# A nanobody against a Chloroflexota N-acetyltransferase

The target was an N-acetyltransferase from Chloroflexota, possibly a single domain of it: MGLLLHQQLETDRTLVTPLASEIAQGMIDRDGTLLEKESRLRFPQPFQVPPMMDDFLPAVIQRLQYQPEQVGWWDWLFFDKATRNVLGSIGVGGPPDEAGGVGMAYSVYSHYENQGYTKEAALAVTDWILARSRCE

The starting nanobody was: QVQLVESGGGLVQPGGSLRLSCAASGFTLSNYDSYWVRQAPGKGPEWLSHMDASDGSTKYTDSVKGRFTISRDNAKNTLYLQMNSLKPDDTAVYYCVALGDSPYNFVYWGQGTQVTVSS

Modelled complex:
């Protein structure tokens, strides 16, 4: 079974997708071979969770299990279009607060640093957030 | 606490000018890529202008080139958008966005500031 992709955002070099519960679980289990088979994404060898993401994985699974409509308001992965190498993650801090603000954090595997990938992906996620926070 | 507050919007006649401000607190704005974005009723966001954190270089979308100027005052920790030759099509809510390139950086925008161009 392939990933359930609610939306993939496209940038110049990357695709950006909300983290699926199945992928999050595979990361918790550290089963990189199964994870790559099921997602068709490539991860570092030996398997590493994207930096900073490990602490959030159980919460992501719980949030999407009980509130599946909040897809996109939590964690995202971004990967290279051509190679499907996972480059890093974007963490969103939930739907807008009462003042309309949204927090975002991001990380990238070390050997992809300083190549503009994170900014590229974060801009796409920011555009997605802004479009949705203002549609109402 | 990290905050961006947009201001300076209002009602203006076609051909007029406005200067929008975006005051940053809780972080140093010059360490971040900075953007102006607008959203008109019933339309998606339009990314207008960018100032690069590393060298201060600027870019603009075609619809505003020559009319709008992004600038920053580092002492006041404030981003500006000078808007000249305003047209009715410029009517929108305007937001500033700051985006870092390091892990754990945050991006924020607030309620925006309304610009209405109307005779």
């Amino acid at each position: 079974m392939g990933l359930l992709l609610h939306q993939q955002l496209e940038t110049d070099r990357t695709l950006v997708t909300p983290l699926a519960s199945e992928i999050a679980q595979g990361m918790i289990d550290r089963d990189g071979t199964l994870l790559e088979k099921e997602s068709r994404l490539r991860f570092p060898q030996p398997f590493q969770v994207p930096p900073m993401m490990d602490d959030f994985l159980p919460a992501v699974i719980q949030r999407l299990q009980y509130q599946p409509e909040q897809v996109g308001w939590w964690d995202w992965l971004f990967f290279d279009k051509a190679t499907r190498n996972v480059l890093g993650s974007i963490g969103v801090g939930g739907p807008p607060d009462e003042a309309g603000g949204v927090g975002m954090a991001y990380s990238v595997y070390s050997h992809y640093e300083n190549q503009g990938y994170t900014k590229e992906a974060a801009l796409a996620v920011t555009d997605w957030i802004l479009a949705r926070s203002r549609c109402e | 606490q990290v905050q961006l507050v947009e201001s300076g919007g209002g009602l203006v006649q076609p051909g007029g000018s406005l200067r929008l401000s975006c005051a940053a607190s809780g972080f140093t704005l010059s360490n971040y890529d900075s953007y102006w974005v607008r959203q008109a009723p019933g339309k998606g966001p339009e990314w207008l202008s960018h100032m690069d954190a590393s060298d201060g270089s600027t870019k603009y979308t075609d619809s505003v080139k020559g009319r709008f100027t992004i600038s920053r005052d580092n002492a006041k920790n404030t981003l500006y958008l000078q808007m000249n030759s305003l047209k009715p099509d410029d009517t929108a809510v305007y937001y500033c966005v700051a985006l870092g390139d390091s892990p754990y950086n945050f991006v924020y925008w607030g309620q925006g500031t309304q610009v209405t161009v109307s005779s």

Numbering runs sequentially along each chain and follows no antibody scheme. Every structure here was computed, and every verdict on binding came from a predicted score for the interface, not a measurement.

## The site

The site lay where a target helix, carrying Lys119, Leu123, Thr126, Asp127 and Leu130, ran beside a strand spanning Val102 to Val108. The nanobody covered the helix largely with framework residues, including Pro45, Trp47 and Trp109, while its Asp33 formed a salt bridge with target Lys119. Its third hypervariable loop, CDR3, lay along the strand.

In each round, a script mutated the best design so far, the incumbent, and the result was compared with it.

## The helix face and the strand

Round 1 paired Tyr35Leu in CDR1 with Phe106Leu in CDR3, and computed binding went down. Binder Tyr35 had rested against target Leu123, and binder Phe106 against target Gly103 and Met104. The mutant could not be placed reliably, so it offered no contacts to compare. Leucine may have covered less surface than the rings, but either mutation could have been responsible. The starting design stayed.

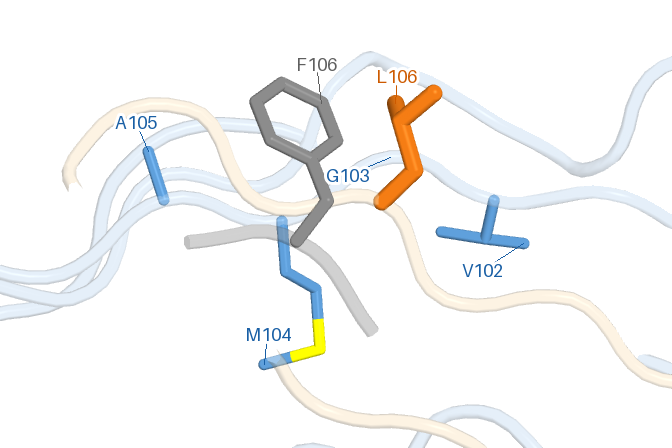
Phe106Leu near target Val102, Gly103, Met104 and Ala105, with the old side chain gray, the new one orange and the target blue. Each close-up shows one of several predicted models, with close polar atoms joined by dashes; a bond that most other predictions lack is treated as absent in the text.

Round 2 combined Leu99Met, Asn105Gly and Val107Ala, all in CDR3, and was superior by the score. Binder Met99 kept leucine's contacts with target Ala122 and Leu123, and traded Tyr106 for Thr126. Gly105 formed a backbone-to-backbone hydrogen bond with target Tyr106, which the asparagine had only grazed, and Ala107 added one to its contact with target Met104.

The neighbors shifted too. Binder Phe106 left target Gly103 and Met104 and bonded to Tyr106 through its backbone, while binder Pro103 and Tyr104 reached target Glu113 and Ser107. Smaller side chains plausibly let the loop pair with the strand, although no mutation could be credited alone. All three were carried forward.

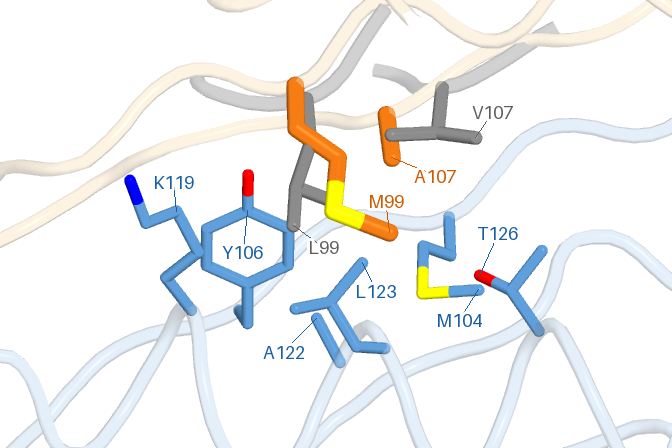
Leu99Met and Val107Ala among target Met104, Tyr106, Ala122, Leu123 and Thr126.

In round 3, the predicted effect of Ala107Leu was negative. The alanine had sat against target Met104, backbone bonded to backbone, and with leucine no dependable complex emerged. Such close pairing probably left little room for a branched side chain. Alanine stayed.

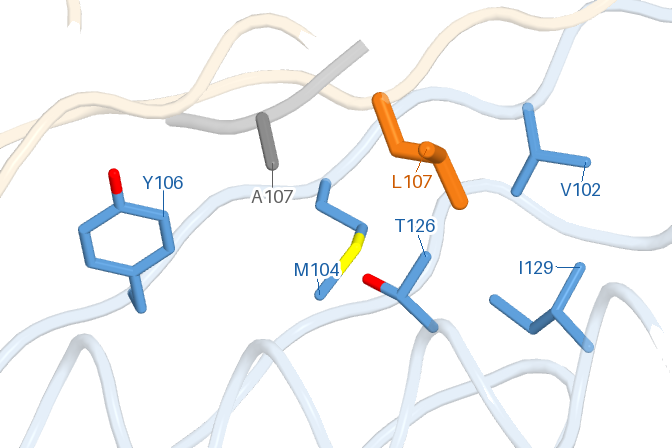
Ala107Leu near target Val102, Met104, Tyr106 and Ile129.

Round 4 put Ala107Lys at the same position, and computed binding fell sharply. Again the arrangement was too uncertain to read. Lysine would have brought both length and charge to the largely nonpolar spot by target Met104, where burying an unpaired charge would be costly. It was discarded.

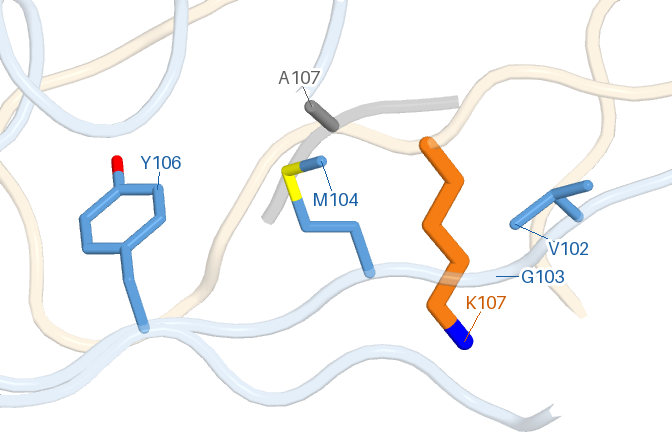
Ala107Lys beside target Val102, Gly103, Met104 and Tyr106.

## The middle of CDR3

Round 5 tested Pro103Arg, which was about level with the incumbent by the score. Arginine kept the proline's contact with target Glu113 and added a hydrogen bond to the backbone of target Val108. Elsewhere, binder Trp109 lost its backbone pairing with target Val102, and binder Gln111 lost touch with target Gly100. The gain and losses may have canceled, and proline remained.

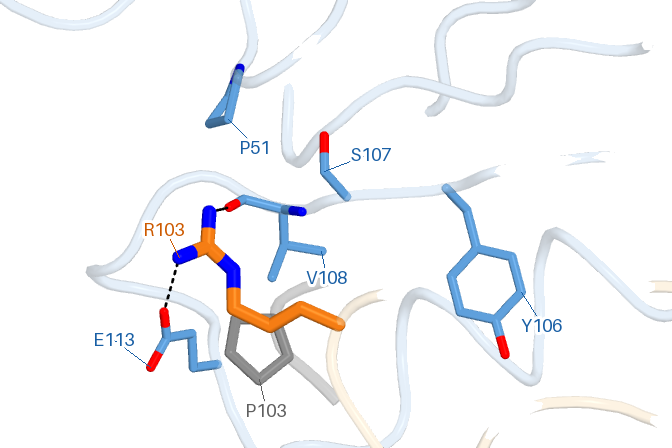
Pro103Arg with target Tyr106, Ser107, Val108 and Glu113.

Round 6 brought Gly100Glu together with Gly105Leu, a pair computed to be strongly unfavorable. Both glycines had made backbone hydrogen bonds to target Tyr106, and the mutant had no trustworthy placement. Glycine allows close approaches and backbone angles that other residues resist, but this round could not show whether either position needed that. Neither mutation was kept.

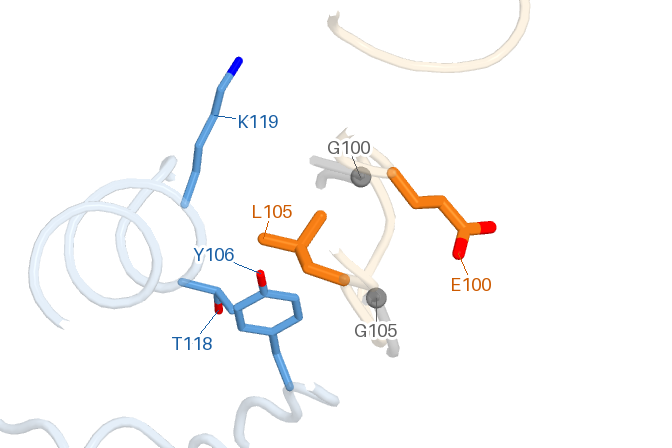
Gly105Leu and Gly100Glu around target Tyr106, Thr118 and Lys119.

In round 7, Gly100Val, Asp101Met and Pro103Met together had a large negative predicted effect. In the incumbent, these positions had engaged target Tyr106, Thr118 and Lys119, and Glu113, respectively. The mutant's position was unresolved. Methionine could not reproduce the hydrogen bond from binder Asp101 to Thr118, or its negative charge beside Lys119, but that was only one possible cause. The set was dropped.

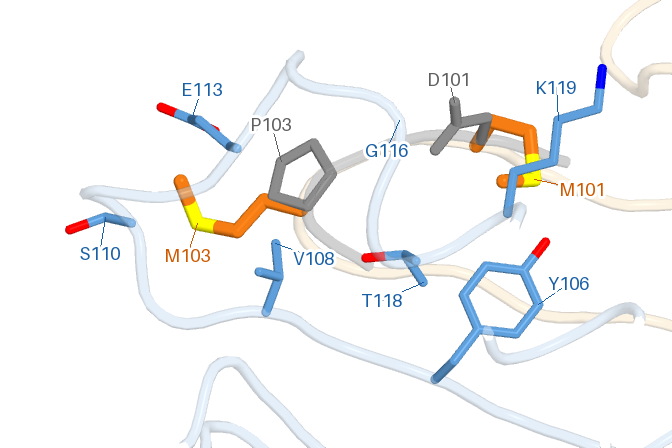
Pro103Met and Asp101Met near target Val108, Glu113, Thr118 and Lys119.

Round 8, with Met99Val, Asp101Tyr and Tyr104Trp, was inferior by the score, and no clear binding mode was predicted. Valine may have been too short to follow binder Met99 to target Ala122, Leu123 and Thr126. Tyrosine removed the acid beside target Lys119, and tryptophan enlarged the ring that had touched target Met52 and Ser107. These effects could not be separated, and the incumbent stood.

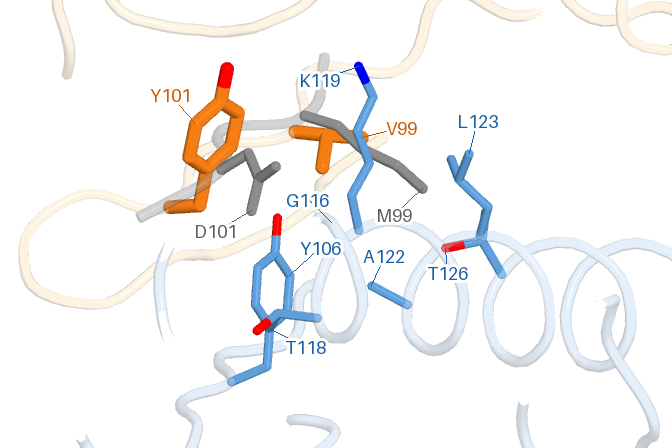
Met99Val and Asp101Tyr by target Thr118, Lys119, Ala122, Leu123 and Thr126.

Round 9 introduced Gly100Leu and Ser102Gly, and computed binding went up markedly. Binder Leu100 preserved the backbone hydrogen bond to target Tyr106, so that bond did not require glycine. Where serine had only brushed target Thr118, binder Gly102 now hydrogen-bonded to it through the backbone. Binder Phe106 also gained contact with target Ala105, while Trp109 lost one with target Met104.

The new glycine may have let the loop turn more comfortably against the helix. Leucine showed no side-chain contact of its own, and the credit could not be divided. This design became the incumbent.

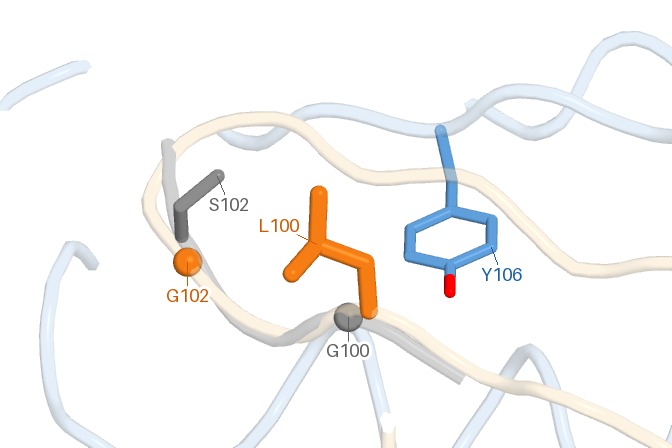
Ser102Gly and Gly100Leu with target Tyr106.

Round 10 combined Pro103Phe and Gly105Tyr, and was far inferior by the score. In this incumbent, binder Pro103 and Gly105 had paired with the backbones of target Val108 and Tyr106. The mutant could not be docked with any certainty. Two aromatic rings may have crowded this closely fitted stretch, and both were rejected.

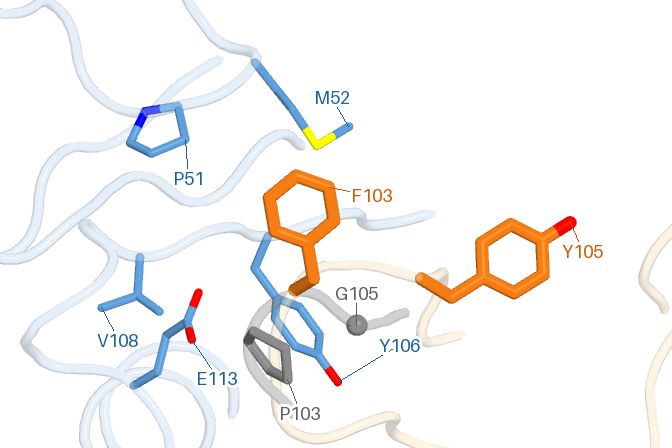
Gly105Tyr and Pro103Phe near target Met52, Tyr106, Val108 and Glu113.

Round 11 returned to Pro103Arg, and this time the predicted effect was strongly negative. Yet arginine kept the backbone bond with target Val108 and formed a salt bridge with target Glu113, and binder Gln111 gained contacts with target Ala99. The contacts did not explain the drop. Perhaps proline's rigidity mattered more with a glycine next door, which would fit the neutral result in round 5. Proline was retained.

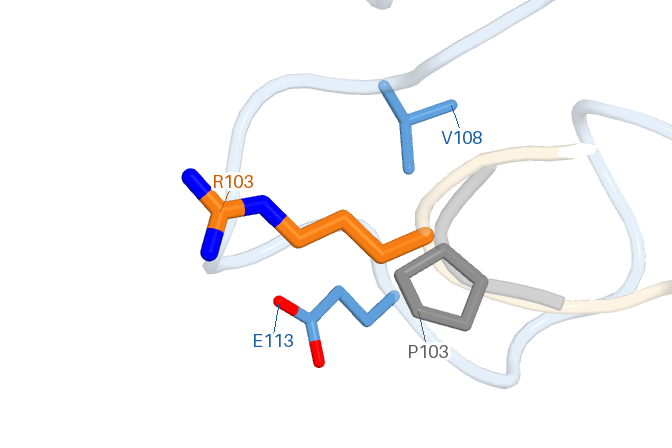
Pro103Arg beside target Val108 and Glu113.

In round 12, Gly105Tyr alone was computed to be highly unfavorable. The incumbent's backbone pairing with target Tyr106 gave way to a model too uncertain to interpret. This mutation was therefore damaging without any help from Pro103Phe. Together with the earlier asparagine and leucine, it suggested that position 105 had little space for a side chain. Glycine stayed.

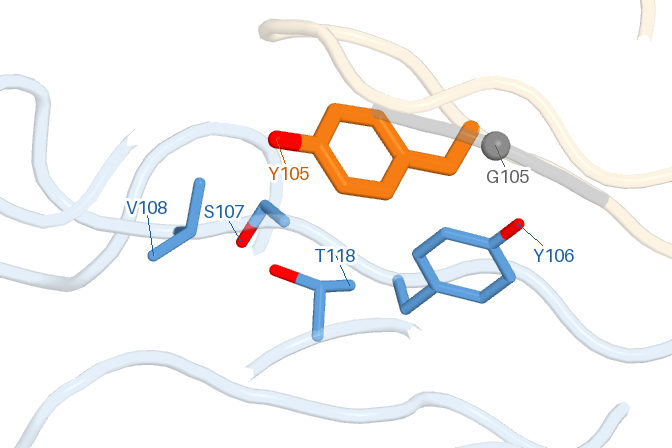
Gly105Tyr among target Tyr106, Ser107, Val108 and Thr118.

## Beside target Met52 and Ser107

Round 13 made the single mutation Tyr104Asp, and computed binding went up. The tyrosine had leaned against target Met52 and Ser107. Aspartate kept the Met52 contact and hydrogen-bonded to Ser107, and neighboring binder Pro103 gained a backbone hydrogen bond to the same serine. A short hydrogen-bond acceptor apparently suited this hydroxyl-bearing patch better than a broad ring. Asp104 joined the incumbent.

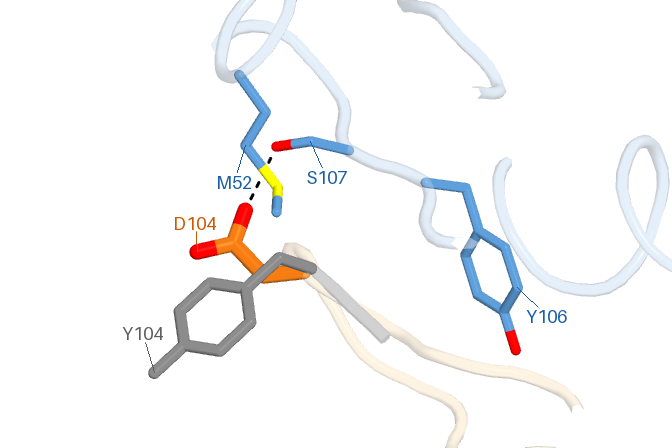
Tyr104Asp with target Met52, Tyr106 and Ser107.

Round 14 tried Pro103Arg on this new background, and it was much inferior by the score. The proline had been bonded to target Ser107 and Val108 and had touched Glu113, whereas the arginine variant found no reliable placement. As in round 11, the loop contained Gly102 and may have depended on proline to hold its shape. The mutation was discarded.

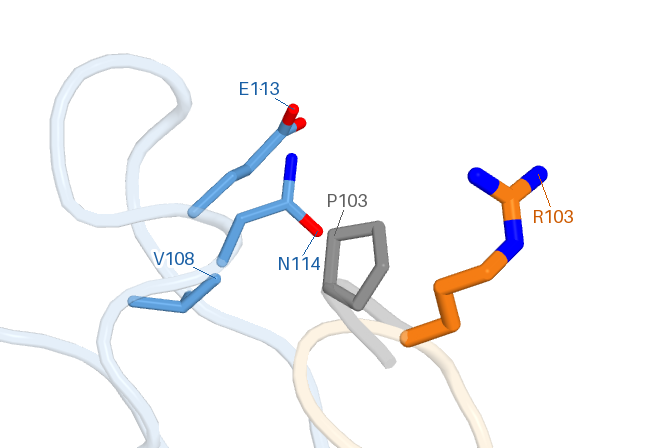
Pro103Arg near target Val108, Glu113 and Asn114.

With Asp104Phe in round 15, computed binding went down steeply. Phenylalanine still touched target Met52 and Ser107, but its ring could not hydrogen-bond to the serine, and the bond from binder Pro103 to Ser107 also disappeared. Binder Tyr108 lost contact with target Gly103, while Trp109 regained Met104. This supported the inference that polar bonding mattered more than bulk here, and aspartate was kept.

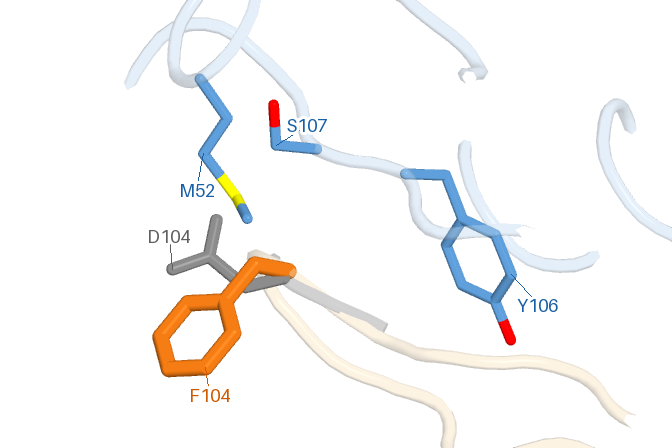
Asp104Phe against target Met52, Tyr106 and Ser107.

Round 16 joined Pro103Val to Ala107Thr, with a strongly negative predicted effect. Binder Val103 held on to target Ser107 and Glu113 but lost the backbone pairing with Val108. Binder Thr107 kept alanine's contacts and added a hydrogen bond to target Tyr106. Binder Met99 and Asp101 also gained contacts with target Lys119, and Trp109 with Met104. The lost pairing, or crowding by threonine, might have outweighed these additions, but the contacts left the cause open. Neither mutation was adopted.

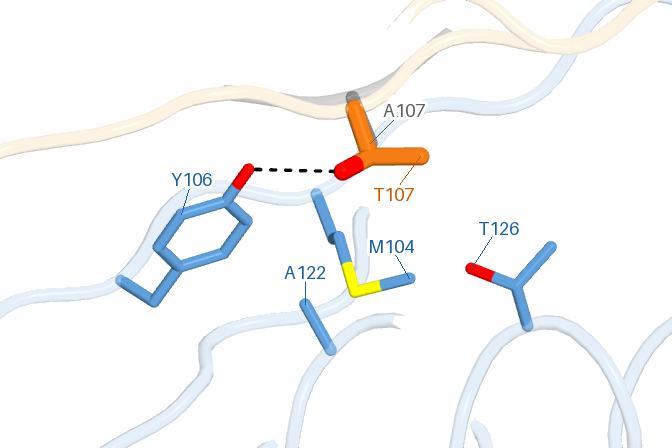
Ala107Thr among target Met104, Tyr106, Ala122 and Thr126.

Round 17 paired Ser54Asp in CDR2 with the reversion Asp104Tyr, and was computed to be very unfavorable. Binder position 54 had no consistent contact with the target before or after. Tyrosine lay against target Met52 and Ser107, but the hydrogen bonds to that serine from binder positions 103 and 104 were both lost. Rounds 13 and 15 made the reversion the likelier cause, though Ser54Asp was never tested alone. The incumbent held.

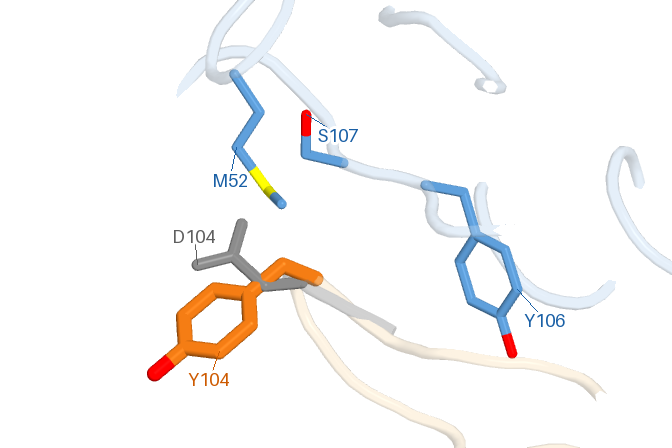
Asp104Tyr beside target Met52, Tyr106 and Ser107.

## The whole interface

The best design overall came from round 13 and carried Leu99Met, Gly100Leu, Ser102Gly, Tyr104Asp, Asn105Gly and Val107Ala. It was far superior to the start by the score, although its predicted interface was only moderately confident.

Its sequence was: QVQLVESGGGLVQPGGSLRLSCAASGFTLSNYDSYWVRQAPGKGPEWLSHMDASDGSTKYTDSVKGRFTISRDNAKNTLYLQMNSLKPDDTAVYYCVAMLDGPDGFAYWGQGTQVTVSS

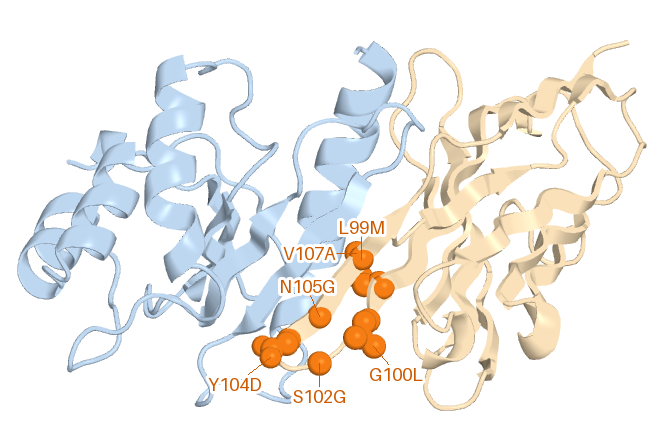
The final complex, with the target pale blue, the binder pale orange and the side chains that differ from the start as orange spheres.

The predictions favored a binder that covered the target helix with hydrophobic side chains and paired its own backbone with the target strand. On the helix, binder Tyr35, Val37, Pro45, Trp47, Tyr95, Met99 and Trp109 covered the face from Ala122 to Arg134, while Asp33 and Asp101 placed acids beside Lys119. None of these was mutated alone, so their individual worth remained uncertain.

Along the strand, the predictions favored glycine at binder position 105 and alanine at 107, close against target Tyr106 and Met104. They favored proline at 103, a short hydrogen-bonding aspartate at 104 facing target Ser107, and Leu100 with Gly102 as a pair. They argued against bulk at 105, large or charged side chains at 107, aromatic rings at 104, and replacing Pro103 once Gly102 was present, even when the replacement offered a salt bridge.